# Fitting an antibody to a bacterial Mut7-C protein

The site posed a mixed chemical problem: hydrophobic side chains that favor burial lay beside glutamates and strand backbone that need polar partners. A binder had to cover the former without leaving the latter unsatisfied. The target was a bacterial ubiquitin Mut7-C domain-containing protein, possibly just one domain of it, and the binder was an antibody Fv.

Target sequence: MINVTVKLSADLRRYRPALKIDESLPLSVPEETTLLELLSGILQIPAHAIAIPIVNGVKCKLNQKLAEGDQVAFWPPMAGG

Starting binder: VH: QVQLVQSGAEVKKPGSSVKVSCKASGGSANLGLLSWVRQAPGQGLEWMGWILASYGKTNYAQKFQGRVIITADESSNTAYMELNSLKSEDTAVYYCAKGVLLPDPSSGKYYFVPLAIWGQGTMVTVSS VL: DIVLTQTPLSLPVSLGDQASISCRSSQSLLSSDGNSDLHWYLQKPGQSPKLLIYKASTRLSGVPDRFSGSGSGTDFTLKISRVEAEDLGVYFCSQGPSILSLTFGAGTKLELK

Computed backbone of the complex, before any changes:
Amino acid sequence: MINVTVKLSADLRRYRPALKIDESLPLSVPEETTLLELLSGILQIPAHAIAIPIVNGVKCKLNQKLAEGDQVAFWPPMAGG
Amino acid sequence: QVQLVQSGAEVKKPGSSVKVSCKASGGSANLGLLSWVRQAPGQGLEWMGWILASYGKTNYAQKFQGRVIITADESSNTAYMELNSLKSEDTAVYYCAKGVLLPDPSSGKYYFVPLAIWGQGTMVTVSS
Amino acid sequence: DIVLTQTPLSLPVSLGDQASISCRSSQSLLSSDGNSDLHWYLQKPGQSPKLLIYKASTRLSGVPDRFSGSGSGTDFTLKISRVEAEDLGVYFCSQGPSILSLTFGAGTKLELK
Repeated sequence: MINVTVKLSADLRRYRPALKIDESLPLSVPEETTLLELLSGILQIPAHAIAIPIVNGVKCKLNQKLAEGDQVAFWPPMAGG
Repeated sequence: QVQLVQSGAEVKKPGSSVKVSCKASGGSANLGLLSWVRQAPGQGLEWMGWILASYGKTNYAQKFQGRVIITADESSNTAYMELNSLKSEDTAVYYCAKGVLLPDPSSGKYYFVPLAIWGQGTMVTVSS
Repeated sequence: DIVLTQTPLSLPVSLGDQASISCRSSQSLLSSDGNSDLHWYLQKPGQSPKLLIYKASTRLSGVPDRFSGSGSGTDFTLKISRVEAEDLGVYFCSQGPSILSLTFGAGTKLELK
């Protein structure tokens, strides 16, 4: 198991309604877990709800493996006017 | 609270295939990571594989590679397990099981438990 | 693969007895945060398995406090302080989650003498 933290930005907090604004979700997840497995399998958030996955401040692909201490943020599609 | 409801018992001949369904109902979560586990009569539990239901990505236990196909229909919140080329030793109860994030009160962290919620099981009997 | 060895395989008891079930892992299940990735299930006759304890010692909500889990790394124990009729069945330990595979102990049947 490795330890990561997840921020769910904007309307994504609806998938975890007990989270307060700006509160991070601390998780213990298996070694070799990818962003896709975290998002879809563990957090159970559909991919169409995500526009930008960010790990340690850097935009990443969903097939990237997580590492101990990673700070993950998911952002929804930008609200276009 | 989420419940997993599986299709009914089946009797199959050797060499045929079976497809078992598992539908999530109640609660607000989608299927997420869903596993299939079987149990032969009087024996222990054997993990067969999992699916990431929203994406269709699968991971199969090596023993079942090439014989098992796990699929999901996200719109109906239903997963399927198909086992081909059935033999008498495939006689078992087949379970689906869903992962859940569970809290650790002492640390404030959440832990993923992949086999937290189980379906009622589907008996598959393979006999001539 | 990680092998989980449960002992005993059969545990005859009288109601009101203490019961102790062992699970030994072939590899350490210890995480960097000090928790161990071992879970306990009870399968009552004719039913599907039900989660009792996760991460070695944390009881799932609704599980009576007569159940306790302990151990770390490779050696784990499930104790029942006072066995009741509803506790009878087969107890499984499992290691997980592993993204590559999941494994179970062979089970311990808790049954009346």

Binder residues are marked HC (heavy chain) or LC (light chain) and numbered sequentially along each chain. All other residues are the target's. Every structure and binding effect was computed, and none was measured. Each design was made from the best so far, called the template, and compared with it.

## 1. HC positions 29, 55 and 110

Leucine in place of HC Ala29, with asparagine in place of both HC Tyr55 and HC Tyr110, had no appreciable effect on predicted binding. The leucine reached Tyr15 and Gln44, while HC Asn55 kept contact with Leu36 but not Ala47. HC Asn110 gave up packing against Leu25 but preserved the backbone hydrogen bonds to Pro26 and Ser28, which need no particular side chain. Gains and losses may have cancelled, and the template stayed.

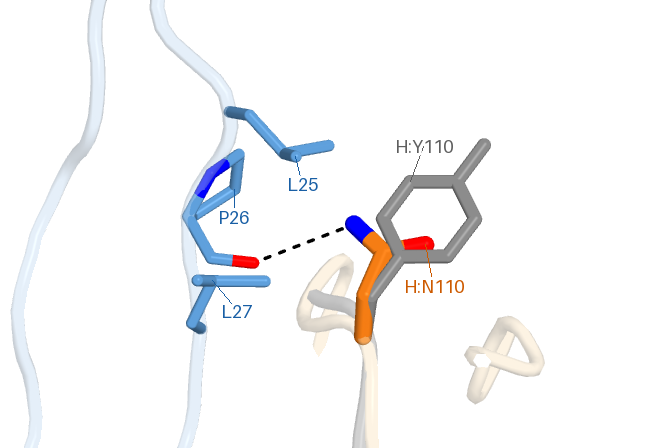
Asparagine (orange) in place of HC Tyr110 (gray), with target residues Leu25, Pro26 and Leu27 (blue). The close-ups each come from a single predicted structure, whose polar contacts are dashed; the description keeps to bonds found in a majority of the models.

## 2. HC position 53

Relative to the template, serine in place of HC Ala53 seemed to leave predicted complex formation unaffected. Neither residue held steady contact with the target, so the hydroxyl apparently had little to offer. The mutation was not kept.

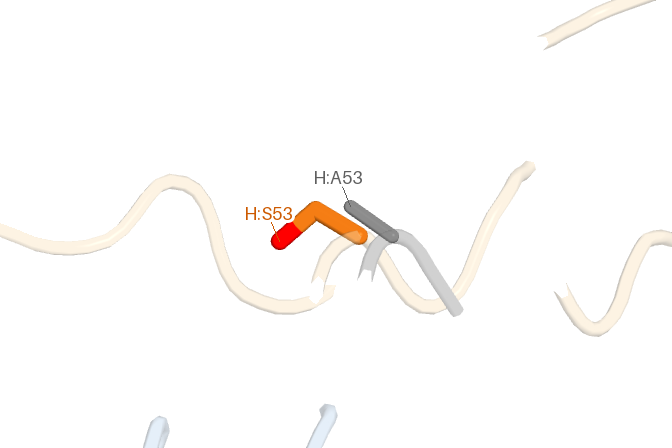
Serine in place of HC Ala53, with no target residue near enough to draw.

## 3. HC position 29

According to the prediction, the variant with serine in place of HC Ala29 bound no differently from the template. Alanine had made no lasting contact and serine only grazed Gln44, so alanine stayed.

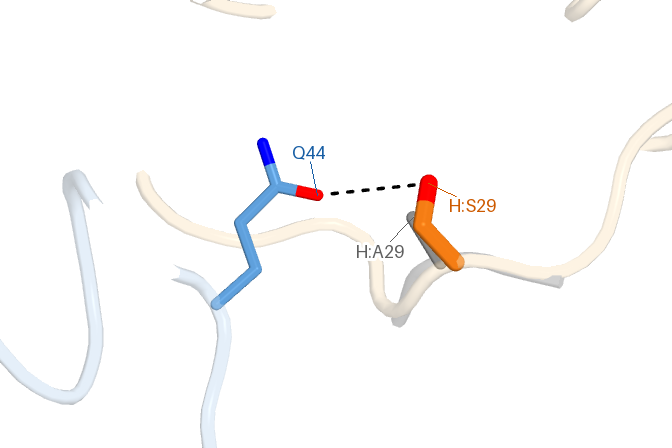
Serine in place of HC Ala29, beside Gln44.

## 4. HC positions 55 and 101

The binder with valine in place of HC Tyr55 and tryptophan in place of HC Leu101 was expected to bind far less avidly than the template. The tyrosine had rested on Leu36 and Ala47, and the leucine on Leu27 and Ile42. The variant could not be placed reliably. Lost aromatic surface or crowding by the tryptophan could have been responsible, and both mutations were discarded.

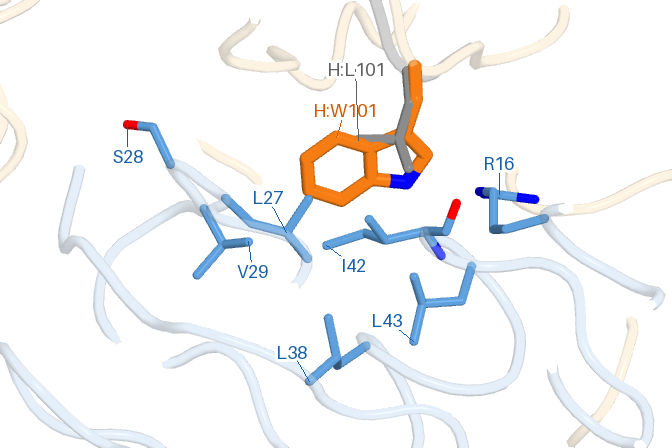
Tryptophan in place of HC Leu101, overlaid on the template's pose near Leu27, Ile42 and Leu43.

## 5. HC positions 52 and 54

Introducing tyrosine in place of HC Leu52 and arginine in place of HC Ser54 impaired predicted binding. In this CDR-H2 loop, the leucine had lain against Leu36 and Glu37, while the serine skimmed Ser40 and Pro46. No dependable pose emerged. Two larger side chains may have been too much so close to the target's helix, and the template stood.

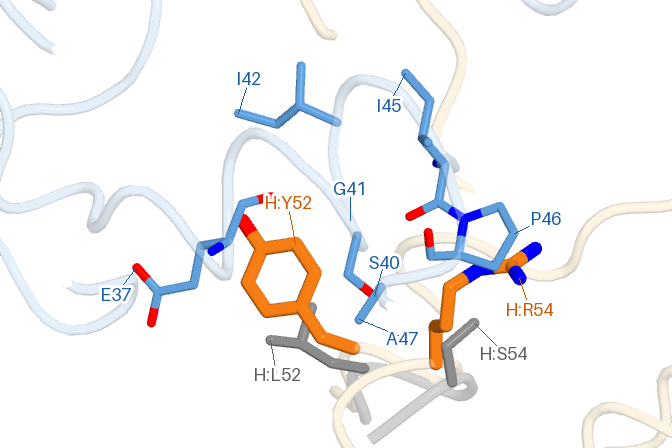
Tyrosine in place of HC Leu52 and arginine in place of HC Ser54, overlaid on the template's pose near Glu37, Ser40 and Pro46.

## 6. LC position 99

Tryptophan in place of LC Ile99 seemed to favor complex formation in the model. From CDR-L3, isoleucine had touched only Glu37. Tryptophan also covered Pro30, Thr33 and Ile42 and hydrogen-bonded to Thr33. An indole offers both a broad face and a hydrogen-bond donor, which plausibly suited this partly polar patch. This design became the template.

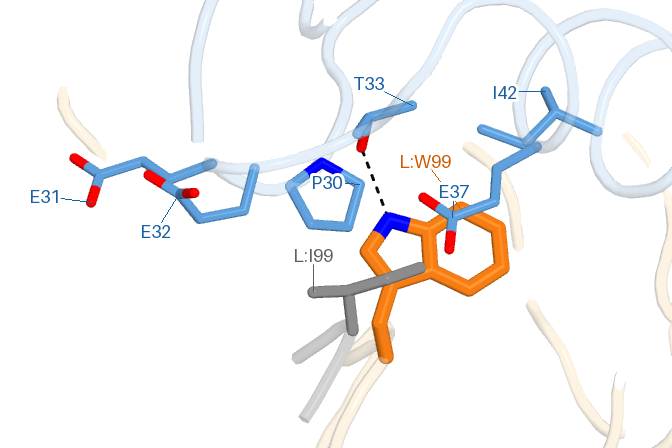
Tryptophan in place of LC Ile99, among Pro30, Thr33, Glu37 and Ile42.

## 7. HC position 52 and LC position 97

With asparagine in place of HC Leu52 and arginine in place of LC Pro97, the variant was predicted to bind better than the template. Where leucine had merely pressed against Glu37, asparagine hydrogen-bonded to Glu37 and Ser40. Proline had touched Met1 and Pro30, whereas arginine formed a salt bridge and a backbone hydrogen bond with Glu31.

Both mutations gave acidic residues polar partners, which probably outweighed the loss of hydrogen bonds from HC Lys98 and HC Gly99 to Gln44. Neither could be credited alone, and both entered the template.

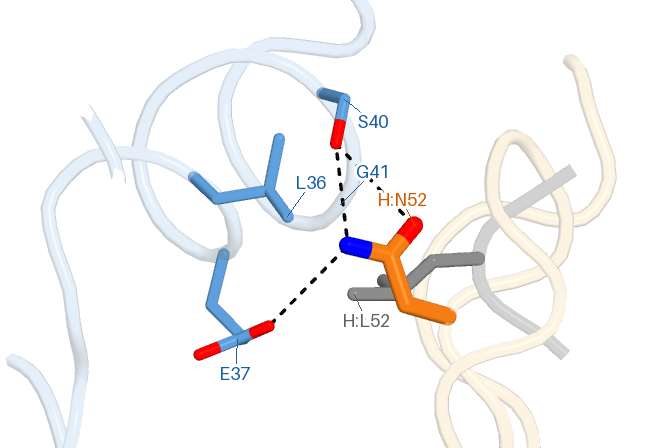
Asparagine in place of HC Leu52, near Leu36, Glu37, Ser40 and Gly41.

## 8. LC position 37

The binder with tyrosine in place of LC Asp37 was expected to bind much less avidly than the template. Aspartate had hydrogen-bonded to the backbone of Met1. Tyrosine still touched Met1 but bonded to Ser28 instead, and HC Asn52 lost its bond to Glu37. A small carboxylate may have suited the start of the target chain better than a bulky ring, so aspartate was retained.

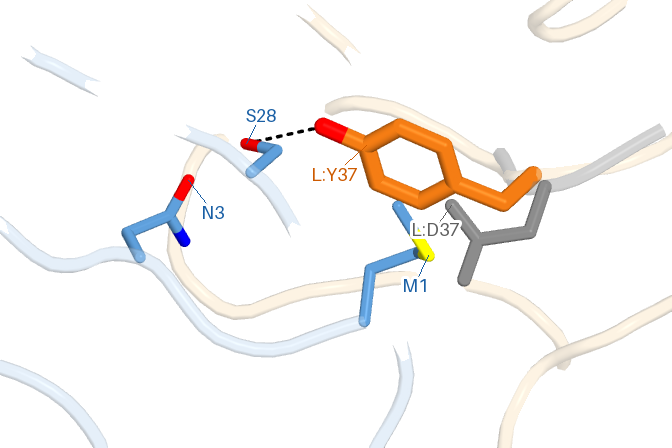
Tyrosine in place of LC Asp37, near Met1, Asn3 and Ser28.

## 9. HC position 29

When introduced into the current template, serine in place of HC Ala29 had essentially no effect on predicted binding. As before, it just brushed Gln44 where alanine had no steady partner, and it was not adopted here.

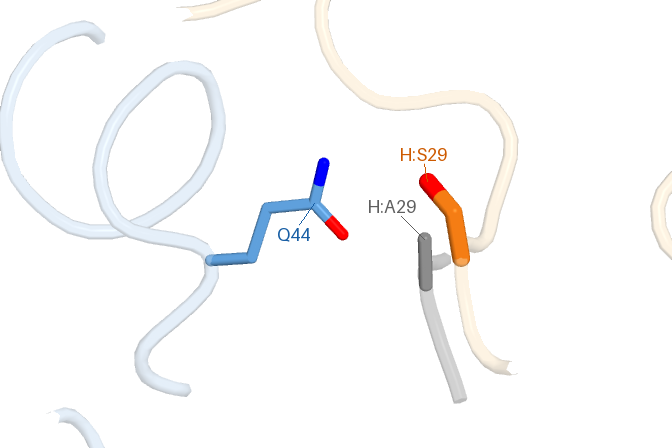
Serine in place of HC Ala29, next to Gln44.

## 10. HC positions 29 and 114

Relative to the template, serine in place of HC Ala29 with arginine in place of HC Pro114 strongly disfavored predicted complex formation. The pose was too uncertain to interpret. Serine alone had been neutral, which implicated the arginine. Because the proline scarcely reached Pro30, lost contact explained little, and its ring may instead have shaped CDR-H3. The pair was dropped.

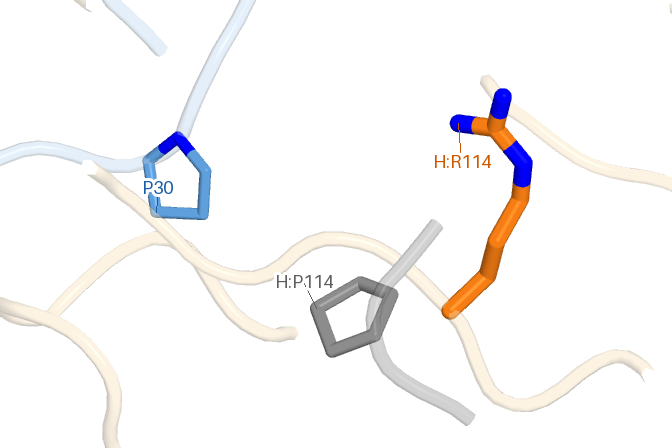
Arginine in place of HC Pro114, overlaid on the template's pose near Pro30.

## 11. HC position 55

According to the prediction, the variant with valine in place of HC Tyr55 bound far worse than the template. Tyrosine had spanned Leu36, Ser40 and Ala47 and hydrogen-bonded to the Ala47 backbone. Valine reached only Leu36 and Glu37, and the pose shifted, pulling HC Leu33 and HC Trp50 off Glu37.

Asparagine had been tolerated here in design 1, among other mutations, so size may not have been the whole story. Valine's branched, nonpolar side chain may also have mattered. Tyrosine stayed.

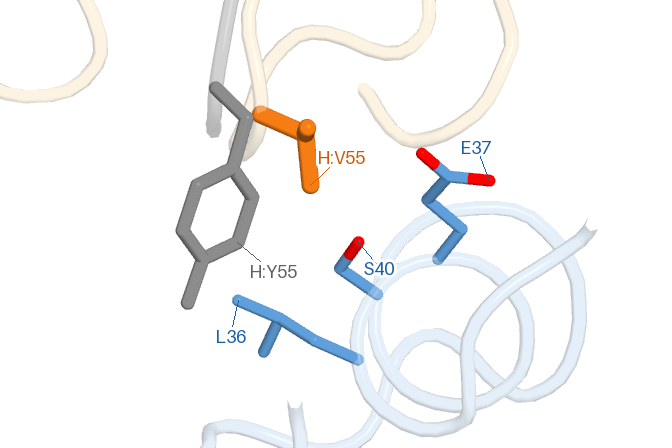
Valine in place of HC Tyr55 near Leu36, Glu37 and Ser40, with the template overlaid on the new pose.

## 12. HC positions 110 and 114 and LC position 32

A binder with glycine in place of HC Tyr110, alanine in place of HC Pro114 and arginine in place of LC Ser32 was expected to bind far less avidly than the template. The tyrosine had covered Leu25 and Leu27 while pairing with the target's strand, the proline had grazed Pro30, and the serine had hydrogen-bonded to Asn3 and Glu68. No trustworthy pose was found. Glycine and alanine may have loosened CDR-H3, but the causes could not be separated, and nothing was kept.

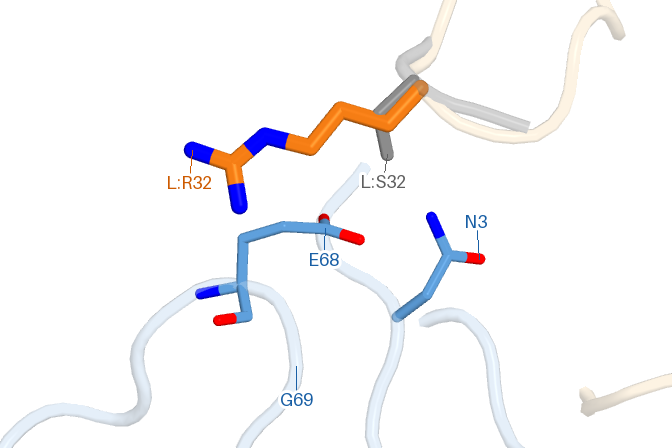
Arginine in place of LC Ser32, overlaid on the template's pose near Asn3, Glu68 and Gly69.

## 13. HC positions 29 and 105 and LC position 99

Serine in place of HC Ala29, tyrosine in place of HC Pro105 and isoleucine in place of LC Trp99 together improved predicted binding. The serine only grazed Gln44, and neither residue at HC position 105 made steady contact. Isoleucine lost tryptophan's hydrogen bond to Thr33 but kept the backbone bond to Glu31 and the packing on Pro30, Glu32 and Thr33, and added Glu37. Meanwhile, HC Asn52 gained bonds to the backbone of Leu36 and Gly41.

The gain could not be assigned to one mutation, but tryptophan appeared dispensable in these new surroundings. All three passed into the template.

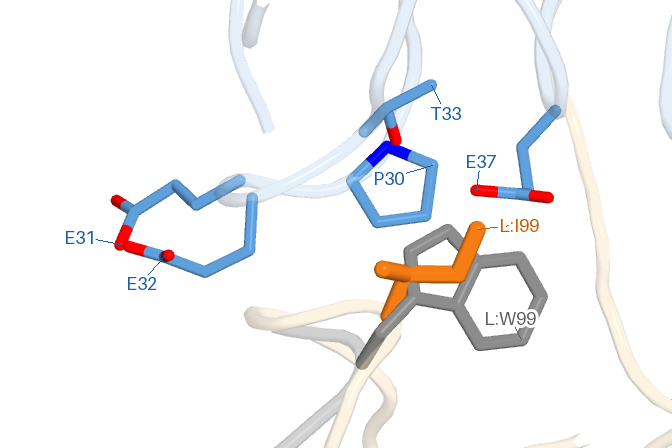
Isoleucine in place of LC Trp99, near Pro30, Glu31, Glu32, Thr33 and Glu37.

## 14. HC positions 30 and 55 and LC position 99

Serine in place of HC Asn30, aspartate in place of HC Tyr55 and leucine in place of LC Ile99 seemed to disfavor modelled complex formation sharply. The serine touched Gln44 without the earlier backbone hydrogen bond, and the leucine no longer reached Glu32 or Glu37. Aspartate still met Leu36 but brought negative charge near Glu37, which may have been costly. HC Asn52 also lost its bonds to Leu36, Glu37 and Gly41. No single cause was isolated, and the template remained.

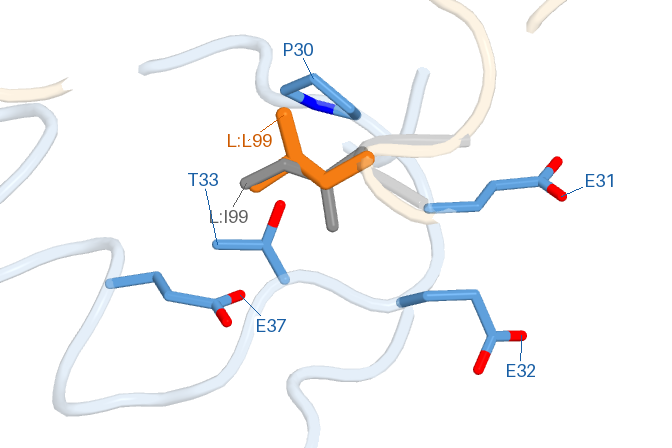
Leucine in place of LC Ile99, near Pro30, Glu31, Glu32, Thr33 and Glu37.

## 15. HC position 101

The variant with isoleucine in place of HC Leu101 was predicted to bind about as well as the template. Both isomers nestled against Leu27 and Ile42, and isoleucine also reached Leu43. This hydrophobic patch apparently accepted either shape, and leucine was left in place.

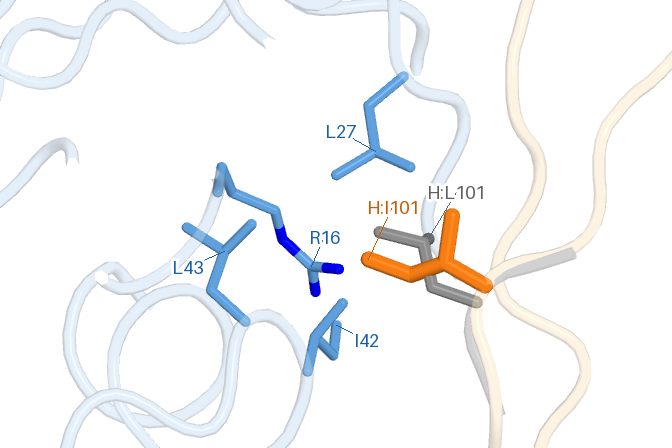
Isoleucine in place of HC Leu101, near Leu27, Ile42 and Leu43.

## 16. HC positions 52 and 54

The binder with methionine in place of HC Asn52 and alanine in place of HC Ser54 was expected to bind much less avidly than the template. Methionine touched Leu36, Glu37, Ser40 and Gly41 but replaced none of asparagine's hydrogen bonds to them, and alanine lost serine's faint contact with Ser40. Covering polar groups without bonding to them was the likelier cost, though the mutations were not tested separately. Neither was kept.

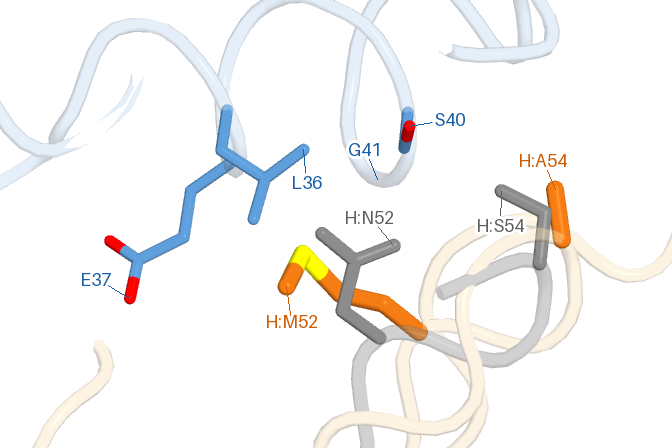
Methionine in place of HC Asn52 and alanine in place of HC Ser54, near Leu36, Glu37, Ser40 and Gly41.

## What the target asked of a binder

Design 13 was the best overall, with a confidently modelled interface and far better predicted binding than the start. It carried the new residues HC Ser29, HC Asn52, HC Tyr105 and LC Arg97, with LC Ile99 restored.

Final binder: VH: QVQLVQSGAEVKKPGSSVKVSCKASGGSSNLGLLSWVRQAPGQGLEWMGWINASYGKTNYAQKFQGRVIITADESSNTAYMELNSLKSEDTAVYYCAKGVLLPDYSSGKYYFVPLAIWGQGTMVTVSS VL: DIVLTQTPLSLPVSLGDQASISCRSSQSLLSSDGNSDLHWYLQKPGQSPKLLIYKASTRLSGVPDRFSGSGSGTDFTLKISRVEAEDLGVYFCSQGRSILSLTFGAGTKLELK

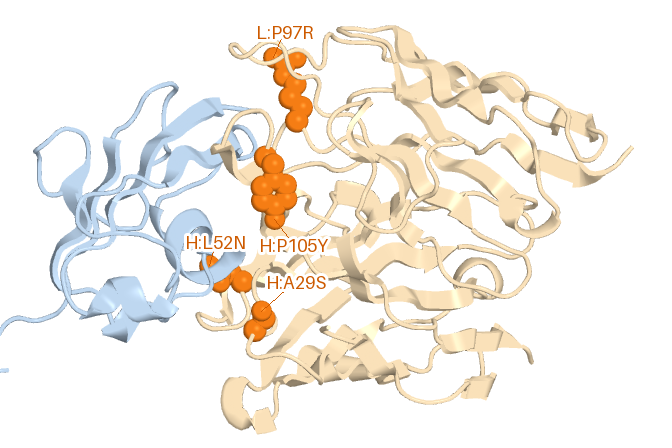
The final complex, with the target pale blue, the binder pale orange and side chains that differ from the start as orange spheres.

The predictions favored polar partners for the target's acidic face: a compact amide at HC Asn52 for Glu37, Ser40 and the nearby backbone, and positive charges at HC Lys57 for Glu37 and LC Arg97 for Glu31. They also favored keeping the small, polar LC Asp37 beside Met1.

Among packing positions, they favored HC Tyr55 on Leu36, leucine or isoleucine at HC position 101 on Leu27 and Ile42, and isoleucine or tryptophan at LC position 99, depending on its surroundings. HC Tyr110 and HC Phe112 paired with the target's strand through their backbones, so the shape of CDR-H3 probably mattered too.

The predictions argued against valine at HC position 55 and tyrosine at LC position 37. Less conclusively, because other mutations came along, they discouraged bulky or nonpolar residues at HC position 52, negative charge near Glu37 and any replacement of HC Pro114.